User: The target is a BolA/IbaG family iron-sulfur metabolism protein from unclassified Enterobacteriaceae.

Target sequence: MLQIKIKNKLKTIFNPVYLKIDSSNHVHNVIKSFKYHLNIIIVSDNFINQDFITRHRSIYNALTNELINDIHALSLHTYTIKEWKKL

Starting binder: QLPRDFEIRFSDGTVARVRGDRLSIRLPDGTVKTGSRREAVRELNRLADEIEKEDPLFTAEMIIYFN

Predicted structure:
């Protein structure tokens, strides 16, 4: 399954302490087109000393092949452990 | 290496969007700044740093569209 493949790949690359992957759909999209919107929350200290764009780009690049077929949009939220604790 | 089309929503309400070769940034007060995709990494990182200085609960969401 797509989410399991994404989860395993992100675990291997980023060794996160917390990783959540959610899918969502718009009920009102029946007429337009139906596709997945994935939301990813990833907490990893591999992001320490990485600027905001670099951490998001690294996740996008890790997932590009898995994302082409069935995903309309991907929402990414990245945190270090320190940043996560503030929330 | 950035996605072709993406949007970043910052916790202060700023929205940045890259579409094709154009970068646009809409600030919370409604001011719109434009630039090129070429500048996006530098400009978005600078913007994130500026917002984080003012808000220690800084967060940002990147939305990537695949069509």
């Amino acid at each position: 399954m797509l989410q399991i493949k994404i989860k395993n790949k992100l675990k291997t690359i980023f060794n996160p302490v917390y990783l959540k992957i959610d899918s969502s759909n718009h009920v009102h999209n029946v007429i337009k087109s139906f596709k997945y919107h994935l939301n990813i929350i990833i907490v990893s200290d591999n992001f320490i000393n990485q600027d905001f764009i670099t951490r998001h780009r690294s996740i996008y690049n890790a997932l590009t092949n898995e994302l082409i077929n069935d995903i309309h949009a991907l929402s990414l939220h990245t945190y270090t452990i320190k940043e996560w604790k503030k929330l | 290496q950035l996605p072709r089309d993406f949007e970043i929503r910052f916790s202060d309400g700023t929205v940045a969007r890259v579409r094709g070769d154009r970068l646009s940034i809409r600030l919370p007060d409604g001011t719109v700044k434009t630039g090129s995709r070429r500048e996006a990494v530098r400009e978005l990182n600078r913007l994130a740093d500026e917002i984080e200085k003012e808000d220690p609960l800084f967060t940002a969401e990147m939305i990537i569209y695949f069509n």

Reply: Every structure and binding effect described here is predicted, and none is measured.

User: Should I expect the binder substitution N67Q to boost binding?

Reply: No, expect essentially no change. N67 ends the binder and hydrogen-bonds through its backbone to target K35, which Q67 only grazes. That bond seems to matter little, and the starting design stays.

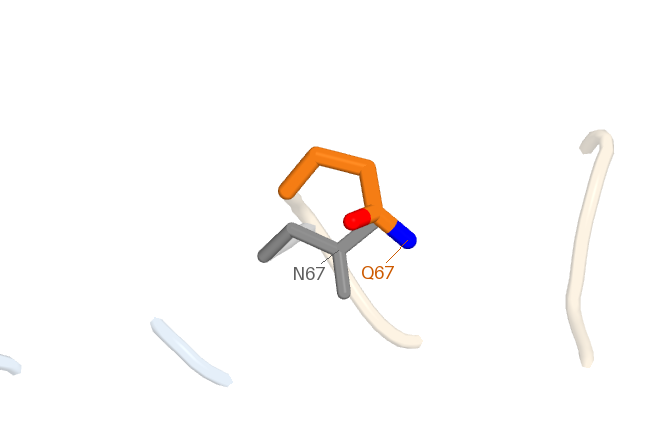
N67Q, with the old side chain gray and the new one orange; target residues, blue in close-ups, are too distant to appear here. The close-ups each come from a single predicted structure, whose polar contacts are dashed; the description keeps to bonds found in a majority of the models.

User: What happens to binding with E61L and I63S together?

Reply: Predicted binding decreases sharply. On the binder strand that pairs with the target, E61 hydrogen-bonds to target S75 and rests against H77, while binder I63 makes little contact. The candidate has no reliable bound structure, and neither substitution can be blamed alone.

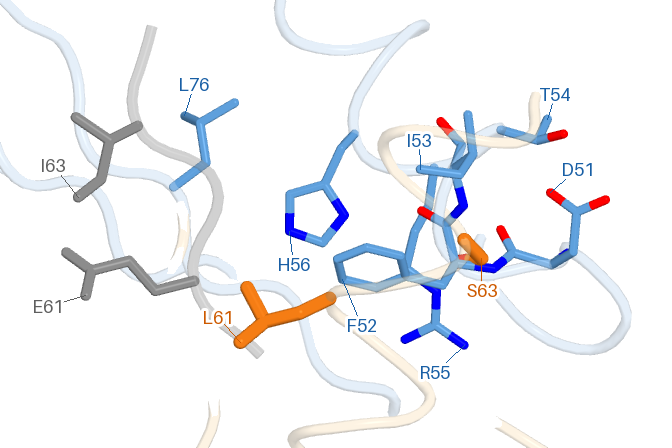
E61L and I63S laid onto the earlier pose, with target residues including F52, H56 and L76.

User: Is I8V an upgrade or a downgrade?

Reply: Neither; the prediction is a sideways move, so it is not kept. In the binder's first strand, valine meets target F52 just as isoleucine does, though a few contacts disappear elsewhere.

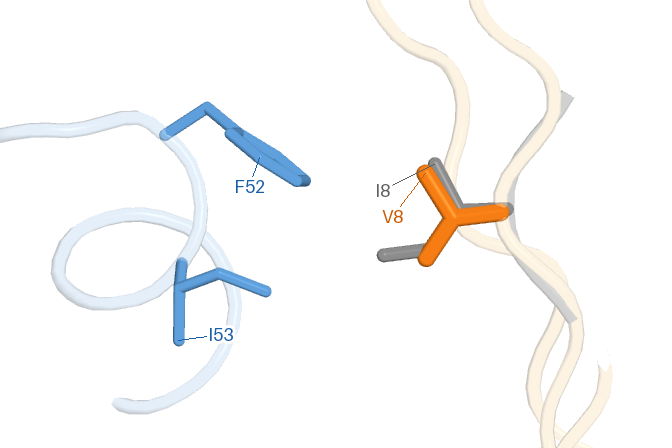
I8V beside target F52 and I53.

User: Suppose L44I and F66A are introduced. What happens?

Reply: Binding probably weakens. In the binder's helix, I44 keeps target I53 and adds F52. In the terminal loop, A66 retains a backbone bond to target H72 but loses the ring's packing against target Y60, L67, I71 and H72. That loss is a plausible cause, though the pair does not isolate it.

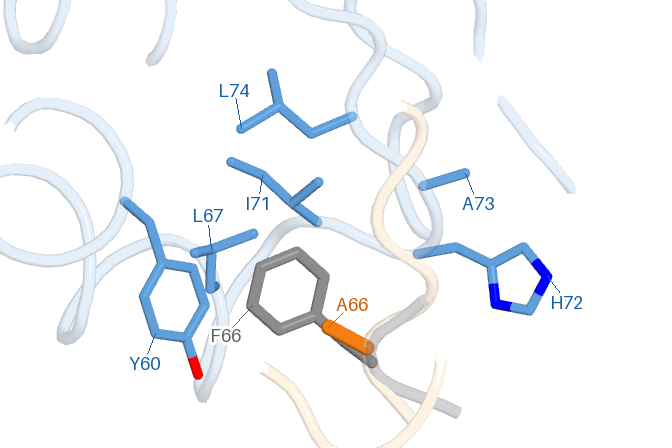
F66A with target Y60, L67, I71 and H72.

User: Does I64P sacrifice binding strength?

Reply: Yes, a great deal of predicted strength is lost. Binder I64 lies against target Y60 and L74 and forms a backbone hydrogen bond with L74. With proline, no dependable pose emerges. Proline lacks an amide hydrogen and fits strands poorly, so it probably disrupts the pairing.

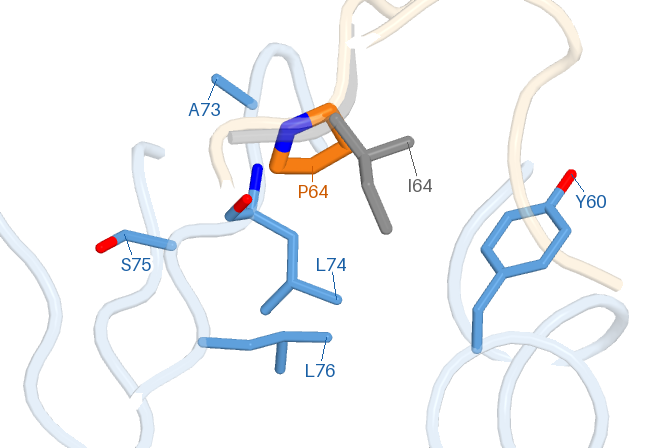
I64P laid onto the earlier pose, with target Y60 and A73 through L76.

User: Should I expect V41A to boost binding?

Reply: Yes, a boost is likely, and this becomes the best design so far. V41 in the binder's helix presses on target I53, whereas alanine only brushes I53 and R57. Binder F66 also trades target L67 for I68. A smaller side chain may let the helix settle better, but the contacts offer no clear explanation.

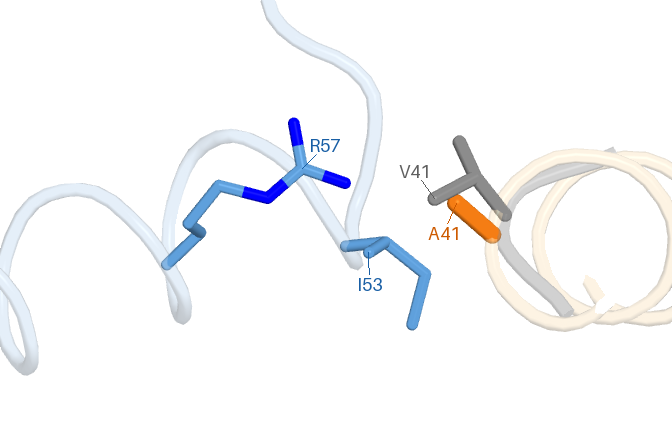
V41A near target I53 and R57.

User: With V41A carried forward, what happens on adding N45S?

Reply: Predicted binding decreases. From the binder's helix, N45 hydrogen-bonds to target D51 and the backbone of I53, and sits against both. Serine keeps only the D51 bond, probably because it is too short to bridge the two.

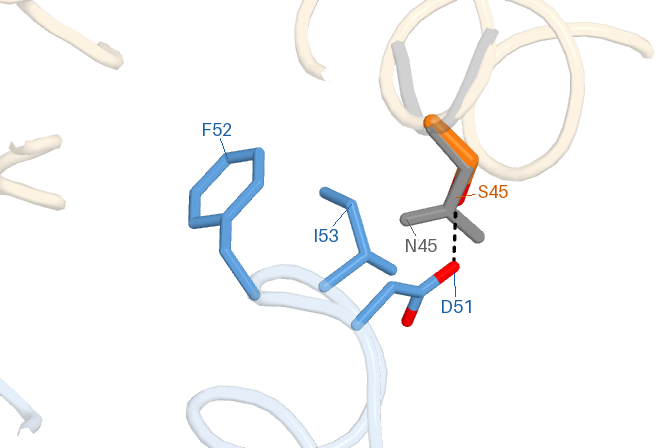
N45S with target D51, F52 and I53.

User: Is I64A an upgrade or a downgrade?

Reply: A large predicted downgrade, with no trustworthy bound pose. Unlike proline, alanine can still pair as a strand, which suggests that isoleucine's hydrophobic bulk against target Y60 and L74 matters in itself.

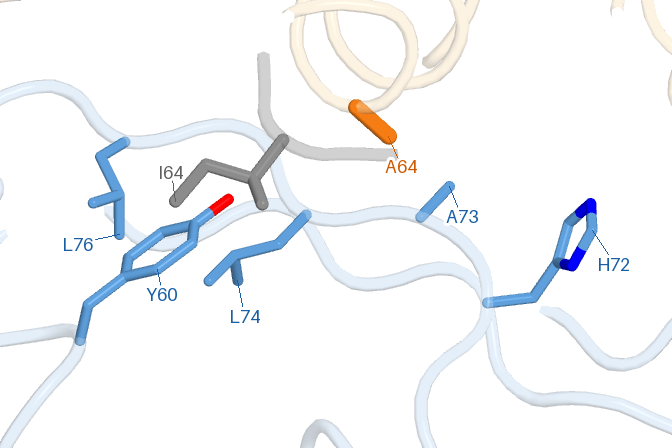
I64A with target Y60, L74 and L76.

User: Suppose the binder takes M62L. How does binding respond?

Reply: It probably weakens greatly. Leucine preserves this strand position's contact with target H56 and backbone bond to L76, and even adds packing against L76, while binder F66 loses its packing against target H72. These small shifts do not explain so large a drop. Perhaps flexible methionine fits where a branched side chain is strained.

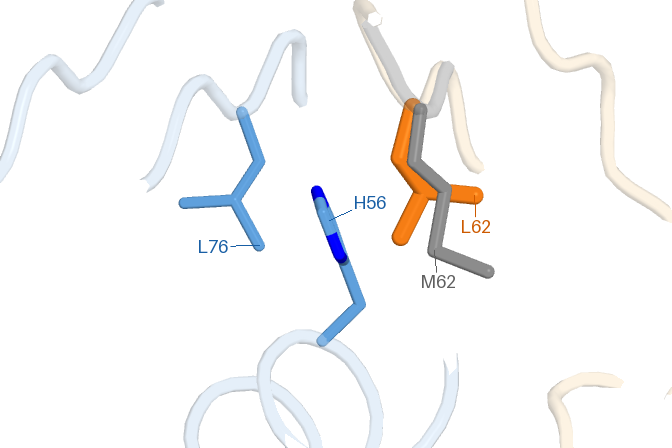
M62L beside target H56 and L76.

User: Does F66T sacrifice binding strength?

Reply: Yes, predicted strength falls. The binder's ring nestles among target Y60, I68, I71 and H72. Threonine instead touches target L67 and adds hydrogen bonds to the backbones of I71 and H72. Those polar bonds apparently cannot replace the ring's coverage of a largely hydrophobic patch.

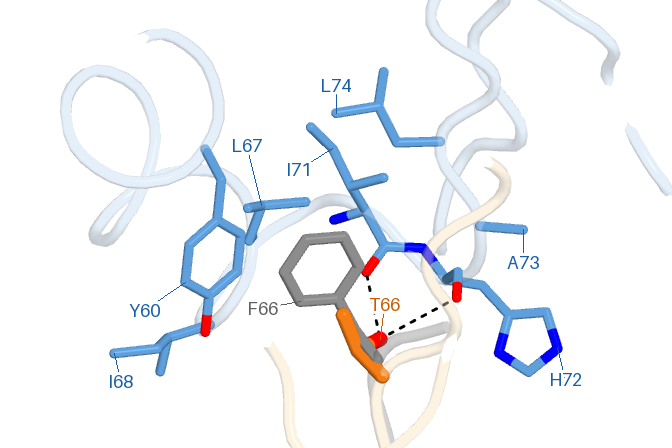
F66T among target Y60, L67, I68, I71 and H72.

User: Should I expect N45S with I64L to boost binding?

Reply: No, expect a steep decline. Binder S45 again keeps only its bond to target D51, while L64 retains isoleucine's contacts with target Y60 and L74. Since N45S alone costs less, leucine appears to add harm, perhaps because its different branching fits less snugly.

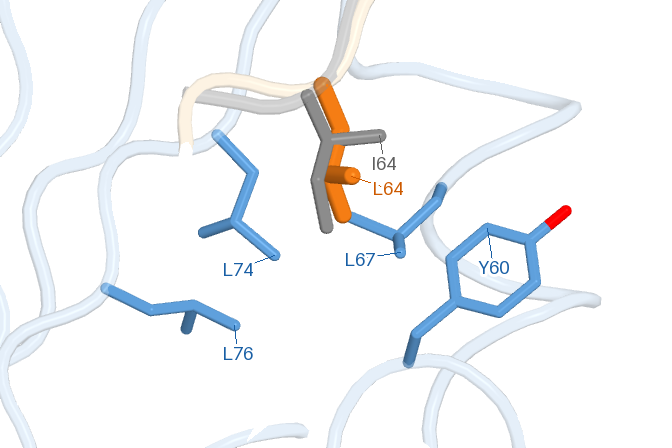
I64L with target Y60, L67, L74 and L76.

User: The next candidate has T59S and F66A. What happens to binding?

Reply: Binding is predicted to decrease. At binder loop position 59, serine meets target Y79 as threonine does. Binder A66 keeps its backbone bond but exchanges the ring's broad packing for a contact with target L67. That seems the likelier cause, although both positions change.

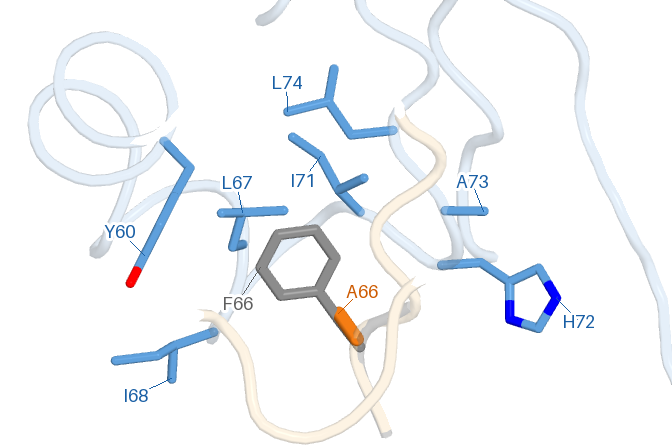
F66A near target Y60, L67, I68 and I71.

User: Is I8V with L44I an upgrade or a downgrade?

Reply: A predicted upgrade, and both join V41A in the best design so far. Beforehand, binder I8 only skims target I53, and L44 leans on I53 alone. Now V8 and I44 both reach target F52, I44 keeps I53, and binder A41 closes onto I53 too. These beta-branched side chains may fit the hydrophobic pair better together. Neither earns sole credit, and I8V alone is neutral in the starting design.

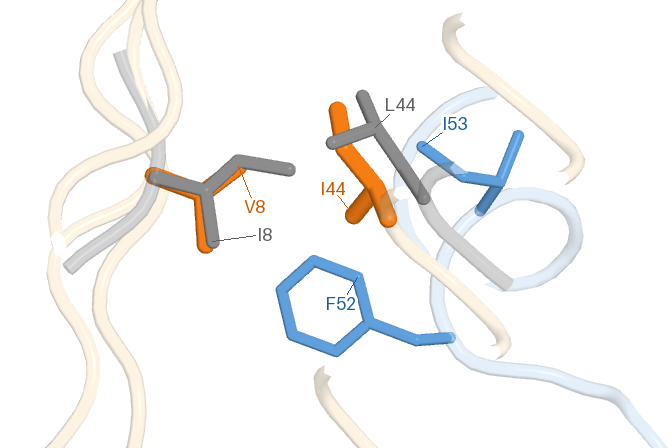
L44I and I8V with target F52 and I53.

User: Suppose F66M is added to that design. What happens?

Reply: Probably little change at all, so F66 stays. Methionine loses target Y60 and A73 but keeps I71, H72 and L74, along with the backbone bond. A long hydrophobic side chain seems an adequate stand-in for the ring here.

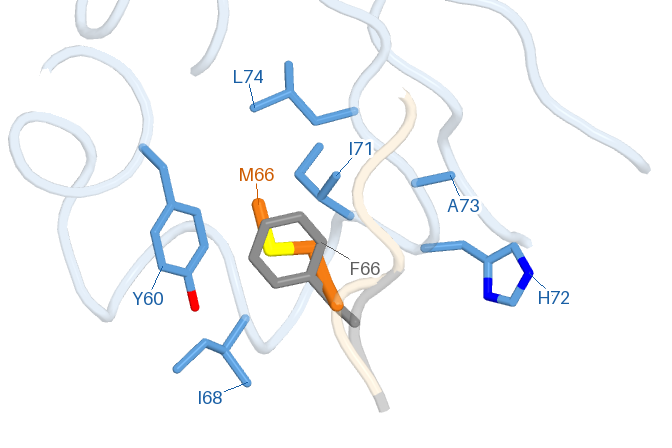
F66M with target Y60, I71, H72 and L74.

User: Does L57R with F66A sacrifice binding strength?

Reply: No, predicted strength is preserved, though the pair is not adopted. Binder loop position 57 hardly reaches target K86 and L87 with either side chain, and A66 holds only target H72. The earlier F66A candidates decline, and the contacts do not explain the difference. Arginine may compensate, or the new packing around target F52 may make the ring less necessary.

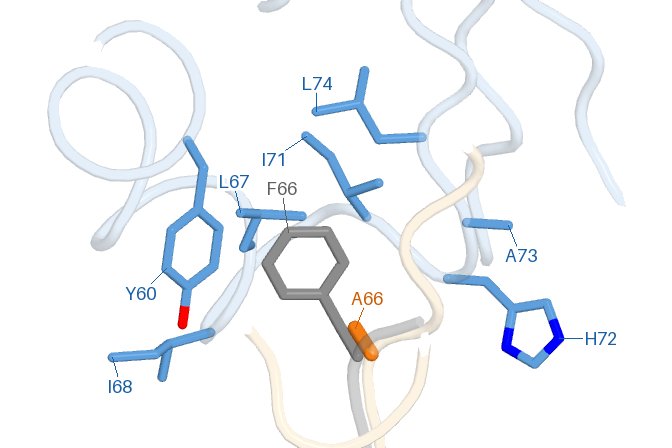
F66A with target Y60, I71, H72, A73 and L74.

User: Should I expect A60H to boost binding?

Reply: No, expect a severe decline. Both side chains contact target F52 from the binder's pairing strand, and binder F66 loses touch with target L74. Histidine is plausibly too large or too polar for the space alanine occupies.

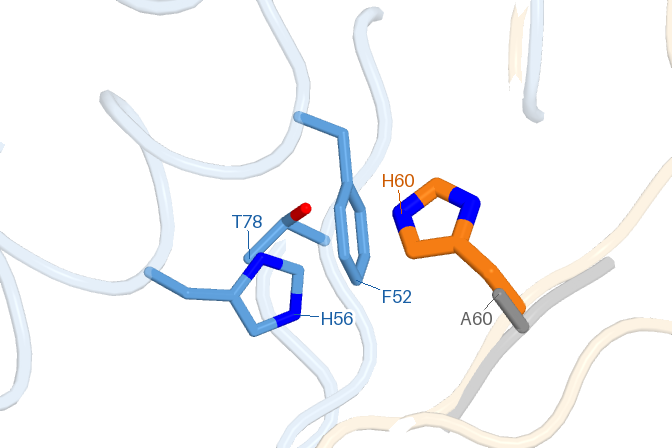
A60H with target F52, H56 and T78.

User: What happens to binding with V8W and F66V?

Reply: Predicted binding drops heavily. Binder W8 extends beyond target F52 to I53 and H56, while V66 loses the backbone bond to target H72 and nearly all packing. Binder I44 also parts from target F52, and binder I64 from target L74. Tryptophan may wedge the surfaces apart, but its effect cannot be separated from that of F66V.

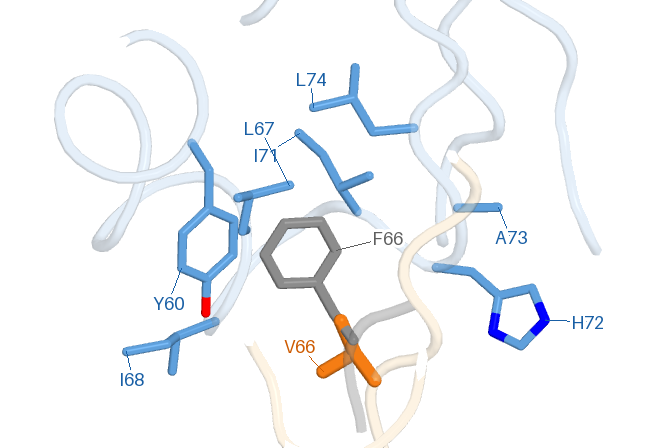
F66V with target Y60, L67, I71 and H72.

User: Which design is best overall?

Reply: The one carrying I8V, V41A and L44I, predicted to bind far better than the start, with a confidently modelled interface.

Final binder: QLPRDFEVRFSDGTVARVRGDRLSIRLPDGTVKTGSRREAAREINRLADEIEKEDPLFTAEMIIYFN

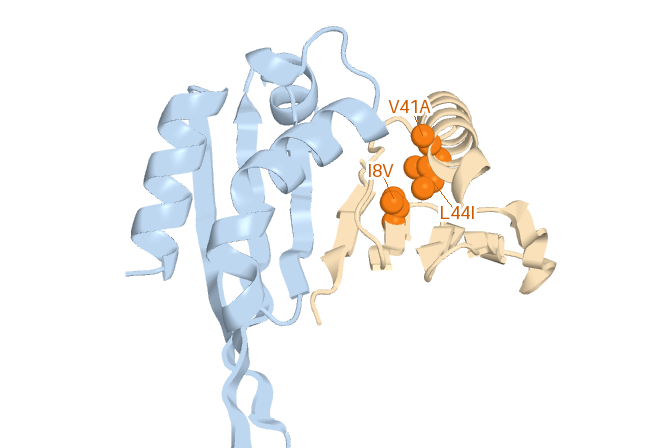
The final complex, with the target pale blue, the binder pale orange and the I8V, V41A and L44I side chains as orange spheres.

User: What does this target want from a binder?

Reply: The predictions favor a binder strand paired with target L74 and L76, carrying small A60 against target F52, flexible M62 against target H56, and beta-branched I64 against target Y60 and L74. Polar E61, which bonds to target S75, may also matter, though it changes only alongside I63.

Around target F52 and I53, they favor the binder's compact hydrophobic V8, A41 and I44, with the N45 amide bridging target D51 and the neighboring backbone. At binder position 66, phenylalanine or methionine suits the patch around target I71 and H72, although alanine is tolerated in one combination.

They argue against histidine at binder position 60, serine at 45, threonine at 66, proline or alanine at 64, and V8W combined with F66V. Even conservative-looking leucine is disfavored at 62, and probably at 64.